The target is a phycobilisome protein from Cyanobacteriota, possibly one domain of a longer chain; phycobilisomes are the light-harvesting antennae of cyanobacteria. The binder is a 63-residue minibinder. No binding was tested in the laboratory: the structures and the effect of every swap are model predictions.

Target sequence: MIKFNIGHYTEFKLPKNLDIPEKLKETLQAVWDRQYRDLYERGGKSDVEAAFVEVLTAFGMPNDAISHQRYVYMAYAMALASQPTIKHYFPEERKVEIVQAIVSCWLKDGCEIPETWADTLFSNINEIGRYQASDEAYSILYGLVKTLNPKTAYKAILHILYDAITGDAISGFAAAQRDMFNWWLIEVIPAAYCLKLPSTLYSGKWEFPPLSKCAELISVSQPNN

Starting design: MSRRLLRRLYKYFQEIIKKILKTLYLGKLKSDDSNTRKKLKEKIRALYKFFRFFERFFRRVLR

Folding the sequences together gives this model.
């Protein structure tokens, strides 16, 4: 699980090694400076979903191959942050590894992913309805697979952000919602724009499956006709 | 009412609540409409809140 230190997110400070457009930097700063009603902040009057749309507008729409990959990296970062919740409640769950293998294959090897895989992989989940936090984490995994389809990538990101930032999938604490929002703004957005995962996730010692394991996992998860 | 009957009713009610939660979440996952997804998320959150209250009440009654 990623832990956010309030001291690390009390200042708006962008990573110096990530080159992003000036308009995006300005938008990130403006959105950072607001207090949000739906994050339960004292005196908050701003709408967090409007902030998502505003940031994504400055980030760019997923209209071409590069911009589409940026959306997949953003979704992947949110899903990696939420997967420990699934593993905590359901340590034998294999969907996490299968989705990681699919996304890694798509990003690194250009694997073709059928449009129906999100619905097939998530058509029958016995683990749903047991814990609110893991339900929300499954929703984020589903959204990540949906981002692999350019037709659904934008809508899927909005769903992921709403669930990840306003829900319990990544944090069980109200104060952590603002830290999650801040992390998204200053770590995830700049990294995804540059086709990278944020460095804070690497400090969590996340391991990607080897290519042979990815092929095995994808083979087992192939949809039935 | 006997403790044995209360435990059976409690377990029965738990299974109904879990079934409803699963149905609502699967519906949410498959919905493309953002307003529908938000409404379902709030219903699910409310039902989990009710379920936690229900469990706390029955733990004290059955203690």
């Amino acid at each position: 699980m990623i832990k956010f230190n309030i001291g690390h997110y009390t200042e708006f400070k962008l990573p110096k090694n990530l080159d992003i457009p000036e308009k995006l930097k300005e938008t990130l700063q403006a959105v950072w400076d607001r207090q949000y009603r739906d994050l339960y902040e004292r005196g908050g009057k701003s709408d967090v979903e409007a902030a998502f749309v505003e940031v994504l507008t400055a980030f760019g729409m997923p209209n071409d191959a590069i911009s589409h990959q940026r959306y997949v990296y953003m979704a992947y970062a949110m899903a990696l942050a939420s997967q420990p919740t699934i593993k905590h409640y359901f340590p034998e769950e294999r969907k996490v590894e299968i989705v990681q293998a699919i996304v890694s294959c798509w990003l690194k090897d250009g694997c073709e992913i059928p449009e129906t895989w999100a619905d097939t992989l998530f058509s029958n989940i016995n683990e749903i309805g047991r814990y609110q936090a893991s339900d929300e984490a499954y929703s984020i995994l589903y959204g990540l697979v949906k981002t692999l389809n350019p037709k659904t990538a934008y809508k899927a990101i909005l769903h992921i952000l709403y669930d990840a930032i306003t829900g319990d999938a990544i944090s069980g604490f109200a104060a952590a919602q603002r830290d999650m929002f801040n992390w998204w703004l200053i770590e995830v957005i700049p990294a995804a724009y540059c086709l990278k995962l944020p460095s804070t996730l690497y400090s969590g010692k996340w391991e990607f499956p080897p290519l042979s394991k990815c092929a095995e996992l994808i083979s087992v998860s192939q949809p039935n006709n | 009412m006997s403790r044995r009957l209360l435990r059976r009713l409690y377990k029965y009610f738990q299974e109904i609540i879990k079934k409803i939660l699963k149905t609502l979440y699967l519906g949410k996952l498959k919905s493309d409409d953002s307003n529908t997804r938000k409404k379902l998320k709030e219903k699910i959150r409310a039902l989990y809140k009710f379920f936690r209250f229900f469990e706390r009440f029955f733990r004290r009654v059955l203690r």

The target site combined helical residues with a loop running from Ser123 to Tyr131. Its greasy and aromatic surface included Ile125, Ile128, Tyr138, Tyr142 and Tyr162, while Glu49, Asp135, Glu136 and Asp163 supplied negative charge. The starting design, the first incumbent, met this site with two helices. On helix 1, binder Leu21, Lys22, Tyr25, Lys28 and Leu29 faced the target; on helix 2, Arg37, Lys38, Lys41, Arg45 and Tyr48 did so.

## Variant 1: K22M + K41A + Y48L

This variant was far inferior to the incumbent by the score, and the incumbent stayed. In the incumbent, binder Tyr48 lay against target residues Gly129 to Gln132 and hydrogen-bonded to Asp135; Lys22 hydrogen-bonded to Asn126, and Lys41 formed a salt bridge with Asp163. The model found no reliable pose for the variant, so its new contacts are unknown. Losing a broad aromatic side chain and two positive charges together may explain the fall, but the swaps cannot be separated.

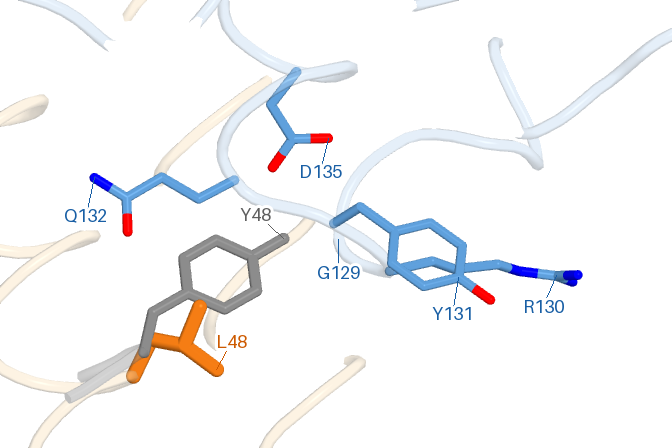
Y48L, laid onto the earlier design's pose, with the old side chain in gray, the new one in orange and target residues Gly129, Arg130, Tyr131, Gln132 and Asp135 in blue. Only one of the repeated predictions is pictured each time, with dashes for its possible hydrogen bonds; the discussion ignores those that don't recur across predictions.

## Variant 2: Y25R + S34H

Predicted affinity fell sharply, and neither swap was kept. Binder Tyr25, on helix 1, had rested against target Ile128 and Asp135, whereas Ser34, at the start of helix 2, made only slight contact with His159. No trustworthy pose emerged. Arginine could in principle suit the nearby acids, but it lacks tyrosine's aromatic ring, a plausible loss beside Ile128. The share owed to S34H is unknown.

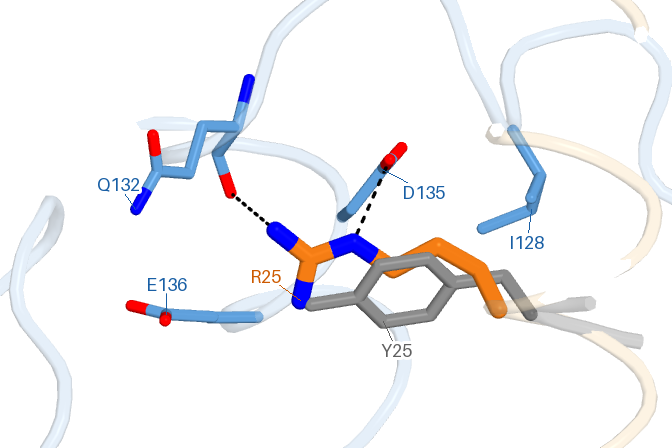
Y25R, with target residues Ile128, Gln132, Asp135 and Glu136.

## Variant 3: L29V + S34D + Y48H

Again the score was far inferior, leaving the incumbent unchanged. Binder Leu29 had covered target Ser139 and Tyr142, Ser34 had sat at the edge near His159, and Tyr48 had spanned the Gly129 to Gln132 stretch. With no dependable pose, the fate of these contacts could not be read. Histidine is smaller and more polar than tyrosine, which may have weakened the broad contact at position 48, though three swaps were made at once.

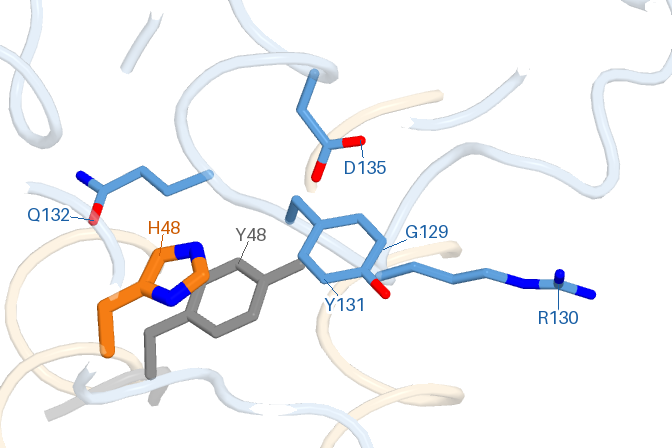
Y48H, with target residues Gly129, Arg130, Tyr131, Gln132 and Asp135.

## Variant 4: L29V + R52Q

By the score this variant was inferior, though not drastically so, and it was set aside. Binder Val29 still touched target Ser139 and Tyr142, just as Leu29 had. Farther along helix 2, Arg52 had only grazed Gln132, and Gln52 kept no steady contact with the target. The contacts do not settle which swap cost more.

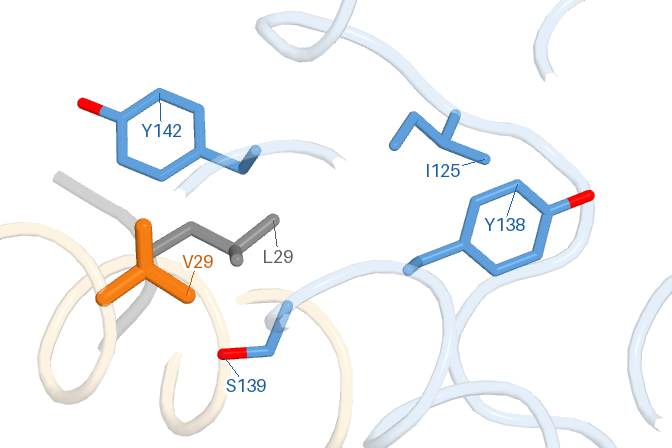
L29V, with target residues Ile125, Tyr138, Ser139 and Tyr142.

## Variant 5: R37L + K41N + Y48I

Far inferior by the score, this variant did not displace the incumbent. Arg37 and Lys41 of the binder had both formed salt bridges with target Asp163; Arg37 also hydrogen-bonded to Ser139, and Lys41 to Thr166. Tyr48 had provided the aromatic contact at the loop. The model could not place the variant with confidence. Removing two positive charges facing an acid probably hurt, but the loss of the ring at position 48 is an equally open explanation.

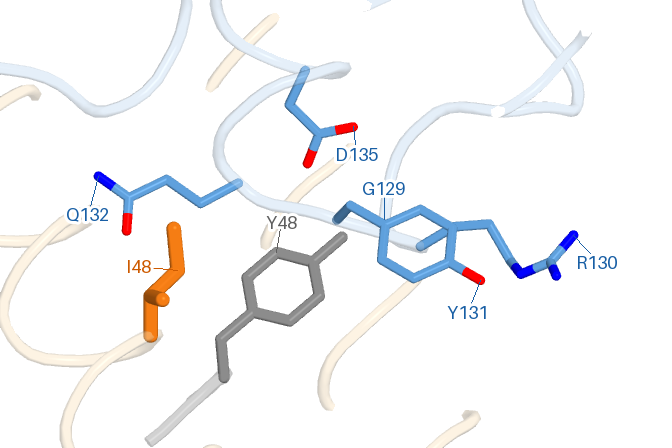
Y48I, with target residues Gly129, Arg130, Tyr131, Gln132 and Asp135.

## Variant 6: L21G + K22Y + R52K

Predicted affinity dropped steeply, so the starting design remained the incumbent. Binder Leu21 had lain against target Gly129, and neighboring Lys22 had hydrogen-bonded to Asn126 while touching Ile128. Arg52 had made only marginal contact with Gln132. No pose was reliable enough to show replacements for these contacts. Glycine has no side chain to cover Gly129, a likely contributor, yet the trio was never split.

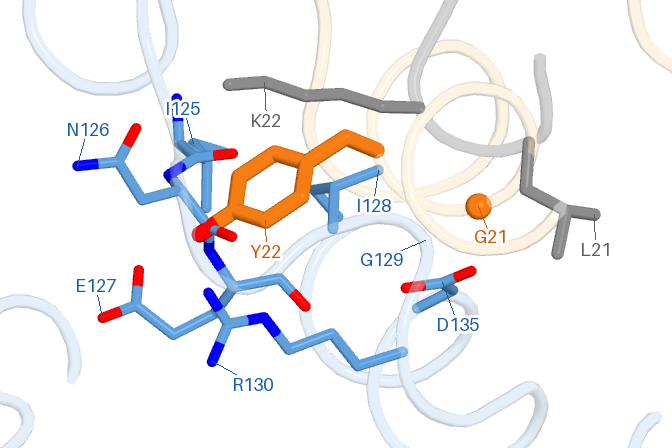
L21G and K22Y, laid onto the earlier design's pose, with target residues Ile125, Asn126, Glu127, Ile128, Gly129, Arg130 and Asp135.

## Variant 7: K30D + R37L + R45A

The result was far inferior by the score, and none of the three swaps was carried forward. Binder Lys30 had lightly touched target Ser123 and Tyr142. On helix 2, Arg37 had bridged to Asp163 and Arg45 to Glu136, with a further hydrogen bond from Arg45 to the backbone of Thr166. The pose was not trustworthy. All three swaps removed positive charge from a binder facing several acids, which likely weakened the electrostatic match.

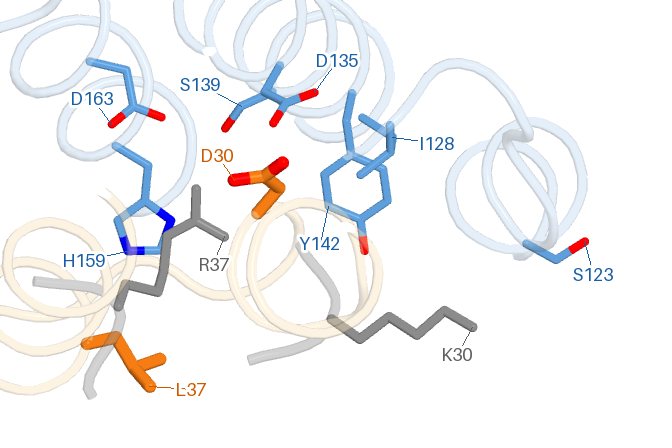
K30D and R37L, with target residues Ser123, Ile128, Asp135, Ser139, Tyr142, His159 and Asp163.

## Variant 8: K18A + K38V + Y48N

This variant, too, was far inferior, and the incumbent held. Binder Lys18 had made slight contact with target Gly129; Lys38 had formed a salt bridge with Glu49 and rested on Tyr162; Tyr48 had covered the loop. None of these could be traced in the variant for want of a confident pose. Asparagine is small and polar, a poor substitute for tyrosine's ring, but the lost charge at position 38 may have mattered as well.

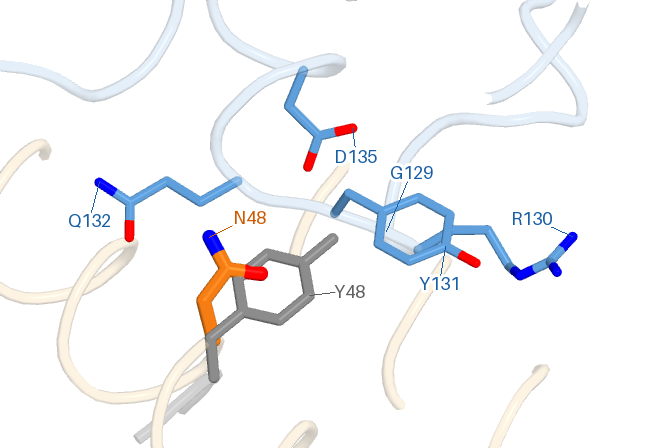
Y48N, with target residues Gly129, Arg130, Tyr131, Gln132 and Asp135.

## Variant 9: Y25W + K28Y + S34D

Superior by the score, this variant became the incumbent, and all three swaps were carried forward. Binder Trp25 kept Tyr25's contacts with target Ile128 and Asp135, added Glu136 and Ser139, and hydrogen-bonded to Asp135. Tyr28 exchanged Lys28's salt bridge with Asp163 for a hydrogen bond and close contact. Asp34 still only brushed His159. The predicted gain came despite the loss of Arg37's salt bridge with Asp163 and Lys41's hydrogen bond to Thr166. Tryptophan's larger aromatic surface probably helped, although Y25W was not tested alone.

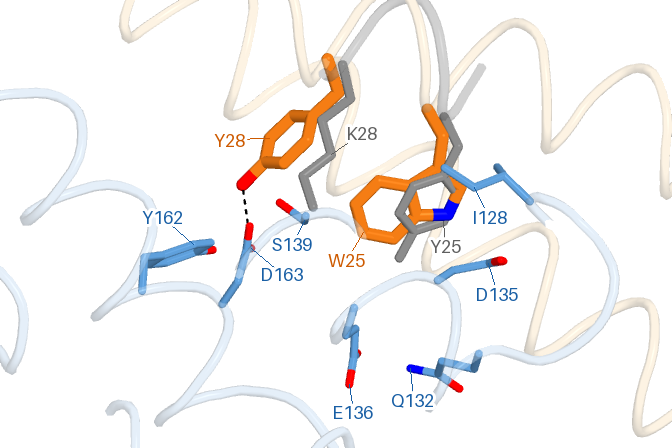
Y25W and K28Y, with target residues Ile128, Gln132, Asp135, Glu136, Ser139, Tyr162 and Asp163.

## Variant 10: D32W + Y48F

The score was essentially unchanged, and the incumbent was retained. Binder residue 32, in the loop between the helices, kept its backbone hydrogen bond to target Lys155, while Trp32 added contacts with Thr152, Lys155 and His159. Phe48 lost Tyr48's hydrogen bond to Asp135 but touched Gly129 and Arg130. The whole pose shifted, and Lys22 lost a hydrogen bond to Asn124. Gains and losses may have offset one another; phenylalanine at least preserved the aromatic ring.

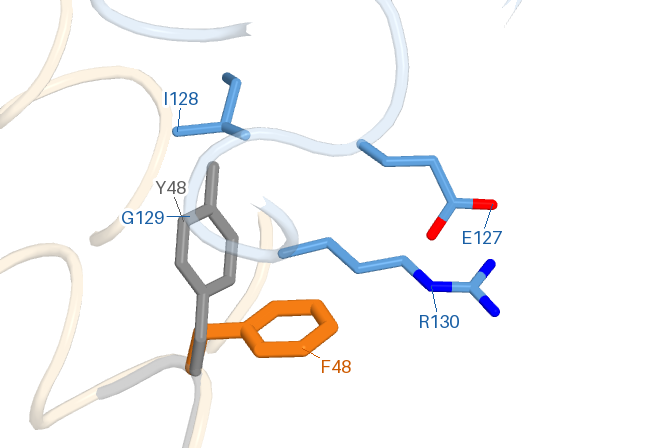
Y48F, with the old binder laid onto the new pose, and target residues Glu127, Ile128, Gly129 and Arg130.

## Variant 11: K18S + R37N + R52Q

Predicted affinity fell, by a plain rather than a large margin, and the swaps were dropped. Binder Ser18 hydrogen-bonded to the backbone of target Gly129 but lost Lys18's contact with Arg130. Asn37 retained Arg37's contacts with His159, and Gln52 grazed Gln132 as Arg52 had. Elsewhere, Tyr28 no longer rested against Asp163. Two arginines and a lysine became neutral, so reduced attraction to the acidic site is a reasonable inference, not a proven cause.

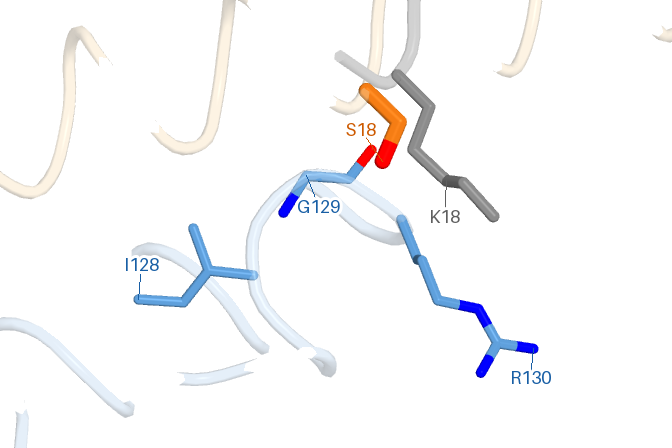
K18S, with target residues Ile128, Gly129 and Arg130.

## Variant 12: L29V + Y48W

This variant was superior by the score, replacing the incumbent with both swaps carried forward. Binder Val29 again preserved the contacts with target Ser139 and Tyr142. Trp48 gave up Tyr48's hydrogen bond to Asp135 but spread across Gly129, Arg130, Tyr131 and Gln132, while Trp25 gained contact with Phe122. The wider aromatic surface at position 48 is the likelier source of the gain, since Val29 left its own contacts unchanged, but the pair was not separated.

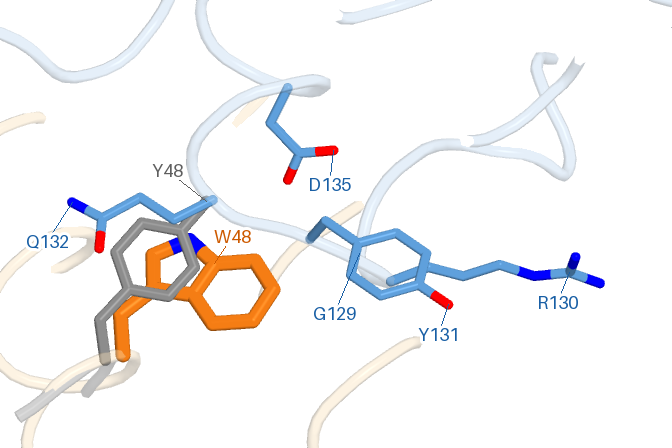
Y48W, with target residues Gly129, Arg130, Tyr131, Gln132 and Asp135.

## Variant 13: K22L + Y28R

About level with the incumbent by the score, this variant was not adopted. Binder Leu22 lost Lys22's hydrogen bond to the backbone of target Ile125 but touched Asn124 as well as Ile128. Arg28 replaced Tyr28's hydrogen bond with a salt bridge to Asp163, and Lys38 gained contact with Tyr162. Exchanging one polar link for greasy contact, and another for a charge pair, may have balanced out.

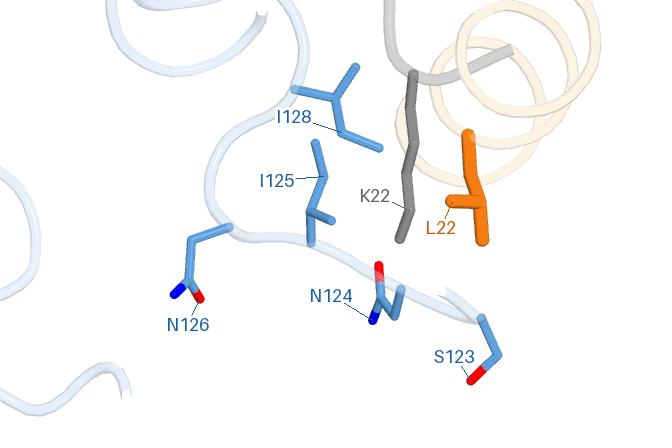
K22L, with target residues Ser123, Asn124, Ile125, Asn126 and Ile128.

## Variant 14: L21H + W25R

Predicted affinity fell by a large margin, and the incumbent stayed in place. Binder Trp25 had touched six target residues, among them Phe122, Ile125, Ile128 and Tyr138, and had hydrogen-bonded to Ser139 and the backbone of Asp135. Leu21 had covered Gly129. No pose could be trusted for the variant. Arginine cannot supply tryptophan's aromatic surface, a probable weakness in this greasy pocket, with L21H a possible accomplice.

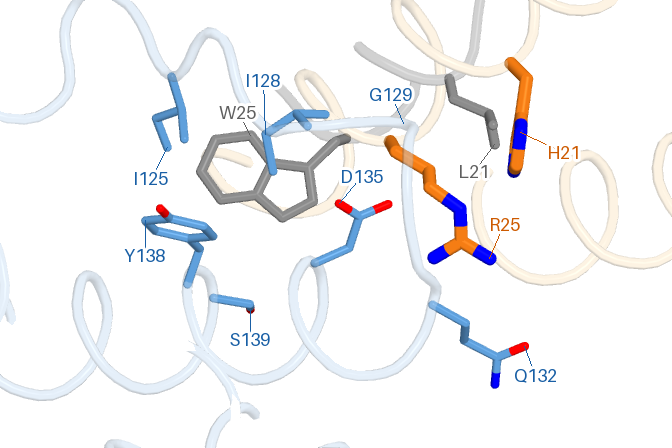
L21H and W25R, with target residues Ile125, Ile128, Gly129, Gln132, Asp135, Tyr138 and Ser139.

## Variant 15: L21M + W25Q

The score was far inferior here as well, so neither swap was kept. This time the pose was clear. Binder Met21 still touched target Gly129, but Gln25 retained only Ile128, Asp135 and the hydrogen bond to Asp135's backbone. Contacts with Phe122, Ile125, Tyr138 and Ser139 disappeared. Loss of the large aromatic side chain is the more likely reason, given that Met21 held its contact.

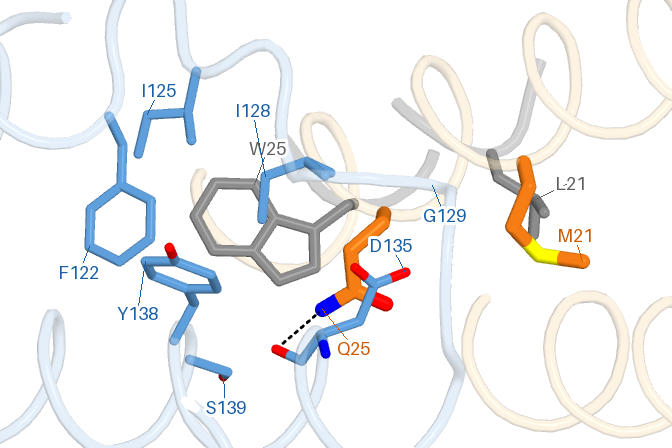
L21M and W25Q, with target residues Phe122, Ile125, Ile128, Gly129, Asp135, Tyr138 and Ser139.

## Variant 16: R8K + K22L + W48K

Far inferior by the score, this variant left the incumbent standing. Binder Lys48 formed a salt bridge with target Asp135 and hydrogen-bonded to Gln132, but of Trp48's broad contact only Gly129 remained. Leu22 lost its hold on Ile128, Trp25 its contact with Asp135, and Arg52 its hydrogen bond to Gln132. Residue 8 touched nothing steadily before or after. The new charge pair apparently did not repay the lost aromatic surface, though K22L came with it.

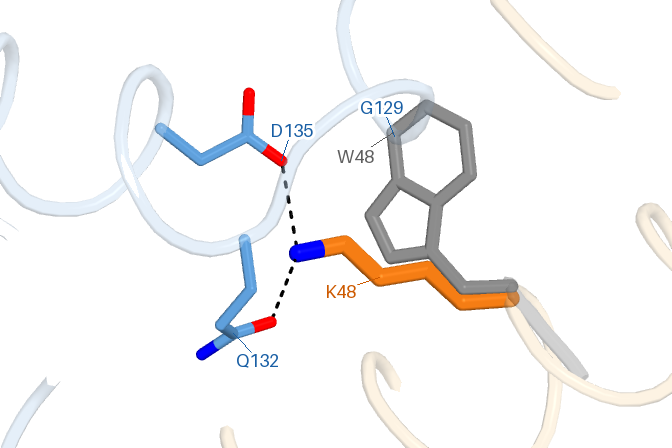
W48K, with the old binder laid onto the new pose, and target residues Gly129, Gln132 and Asp135.

## Final design

The overall best was Variant 12, which carried Y25W, K28Y, L29V, S34D and Y48W relative to the starting design. By the score it was far superior to that start, and its predicted pose was confident.

Final design: MSRRLLRRLYKYFQEIIKKILKTLWLGYVKSDDDNTRKKLKEKIRALWKFFRFFERFFRRVLR

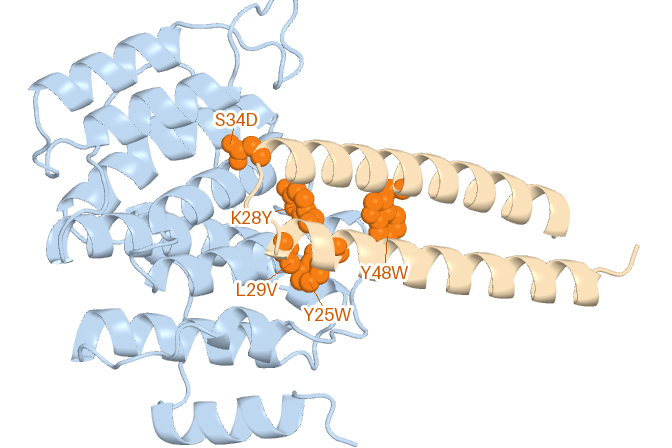
The whole final complex, with the target in pale blue, the binder in pale orange and the side chains that differ from the start as orange spheres.

## What this target wants from a binder

The predictions favored two broad aromatic anchors. Binder position 25 needed a large ring against target Phe122, Ile125, Ile128 and Tyr138: tryptophan appeared in the superior designs, while arginine and glutamine accompanied large falls. Position 48 likewise favored an aromatic side chain along Gly129 to Gln132. Tryptophan did best and phenylalanine held level, whereas leucine, isoleucine, asparagine, histidine and lysine all appeared in far inferior variants.

Around these anchors, positive charge suited the acids. In the final model, binder Lys38 paired with target Glu49, and Lys41 with Glu136 and Asp163; Arg37 and Arg45 added hydrogen bonds. Neutral replacements at these four positions never came with a gain, though none was tested alone. Position 28 accepted either tyrosine or arginine facing Asp163.

Smaller lessons are less certain. Leucine at position 21 was best left alone, and valine at 29 kept its contacts but appeared in both superior and inferior variants. The predictions advise against trading the aromatic anchors for small, polar or charged side chains, even where a new salt bridge seems to offer compensation.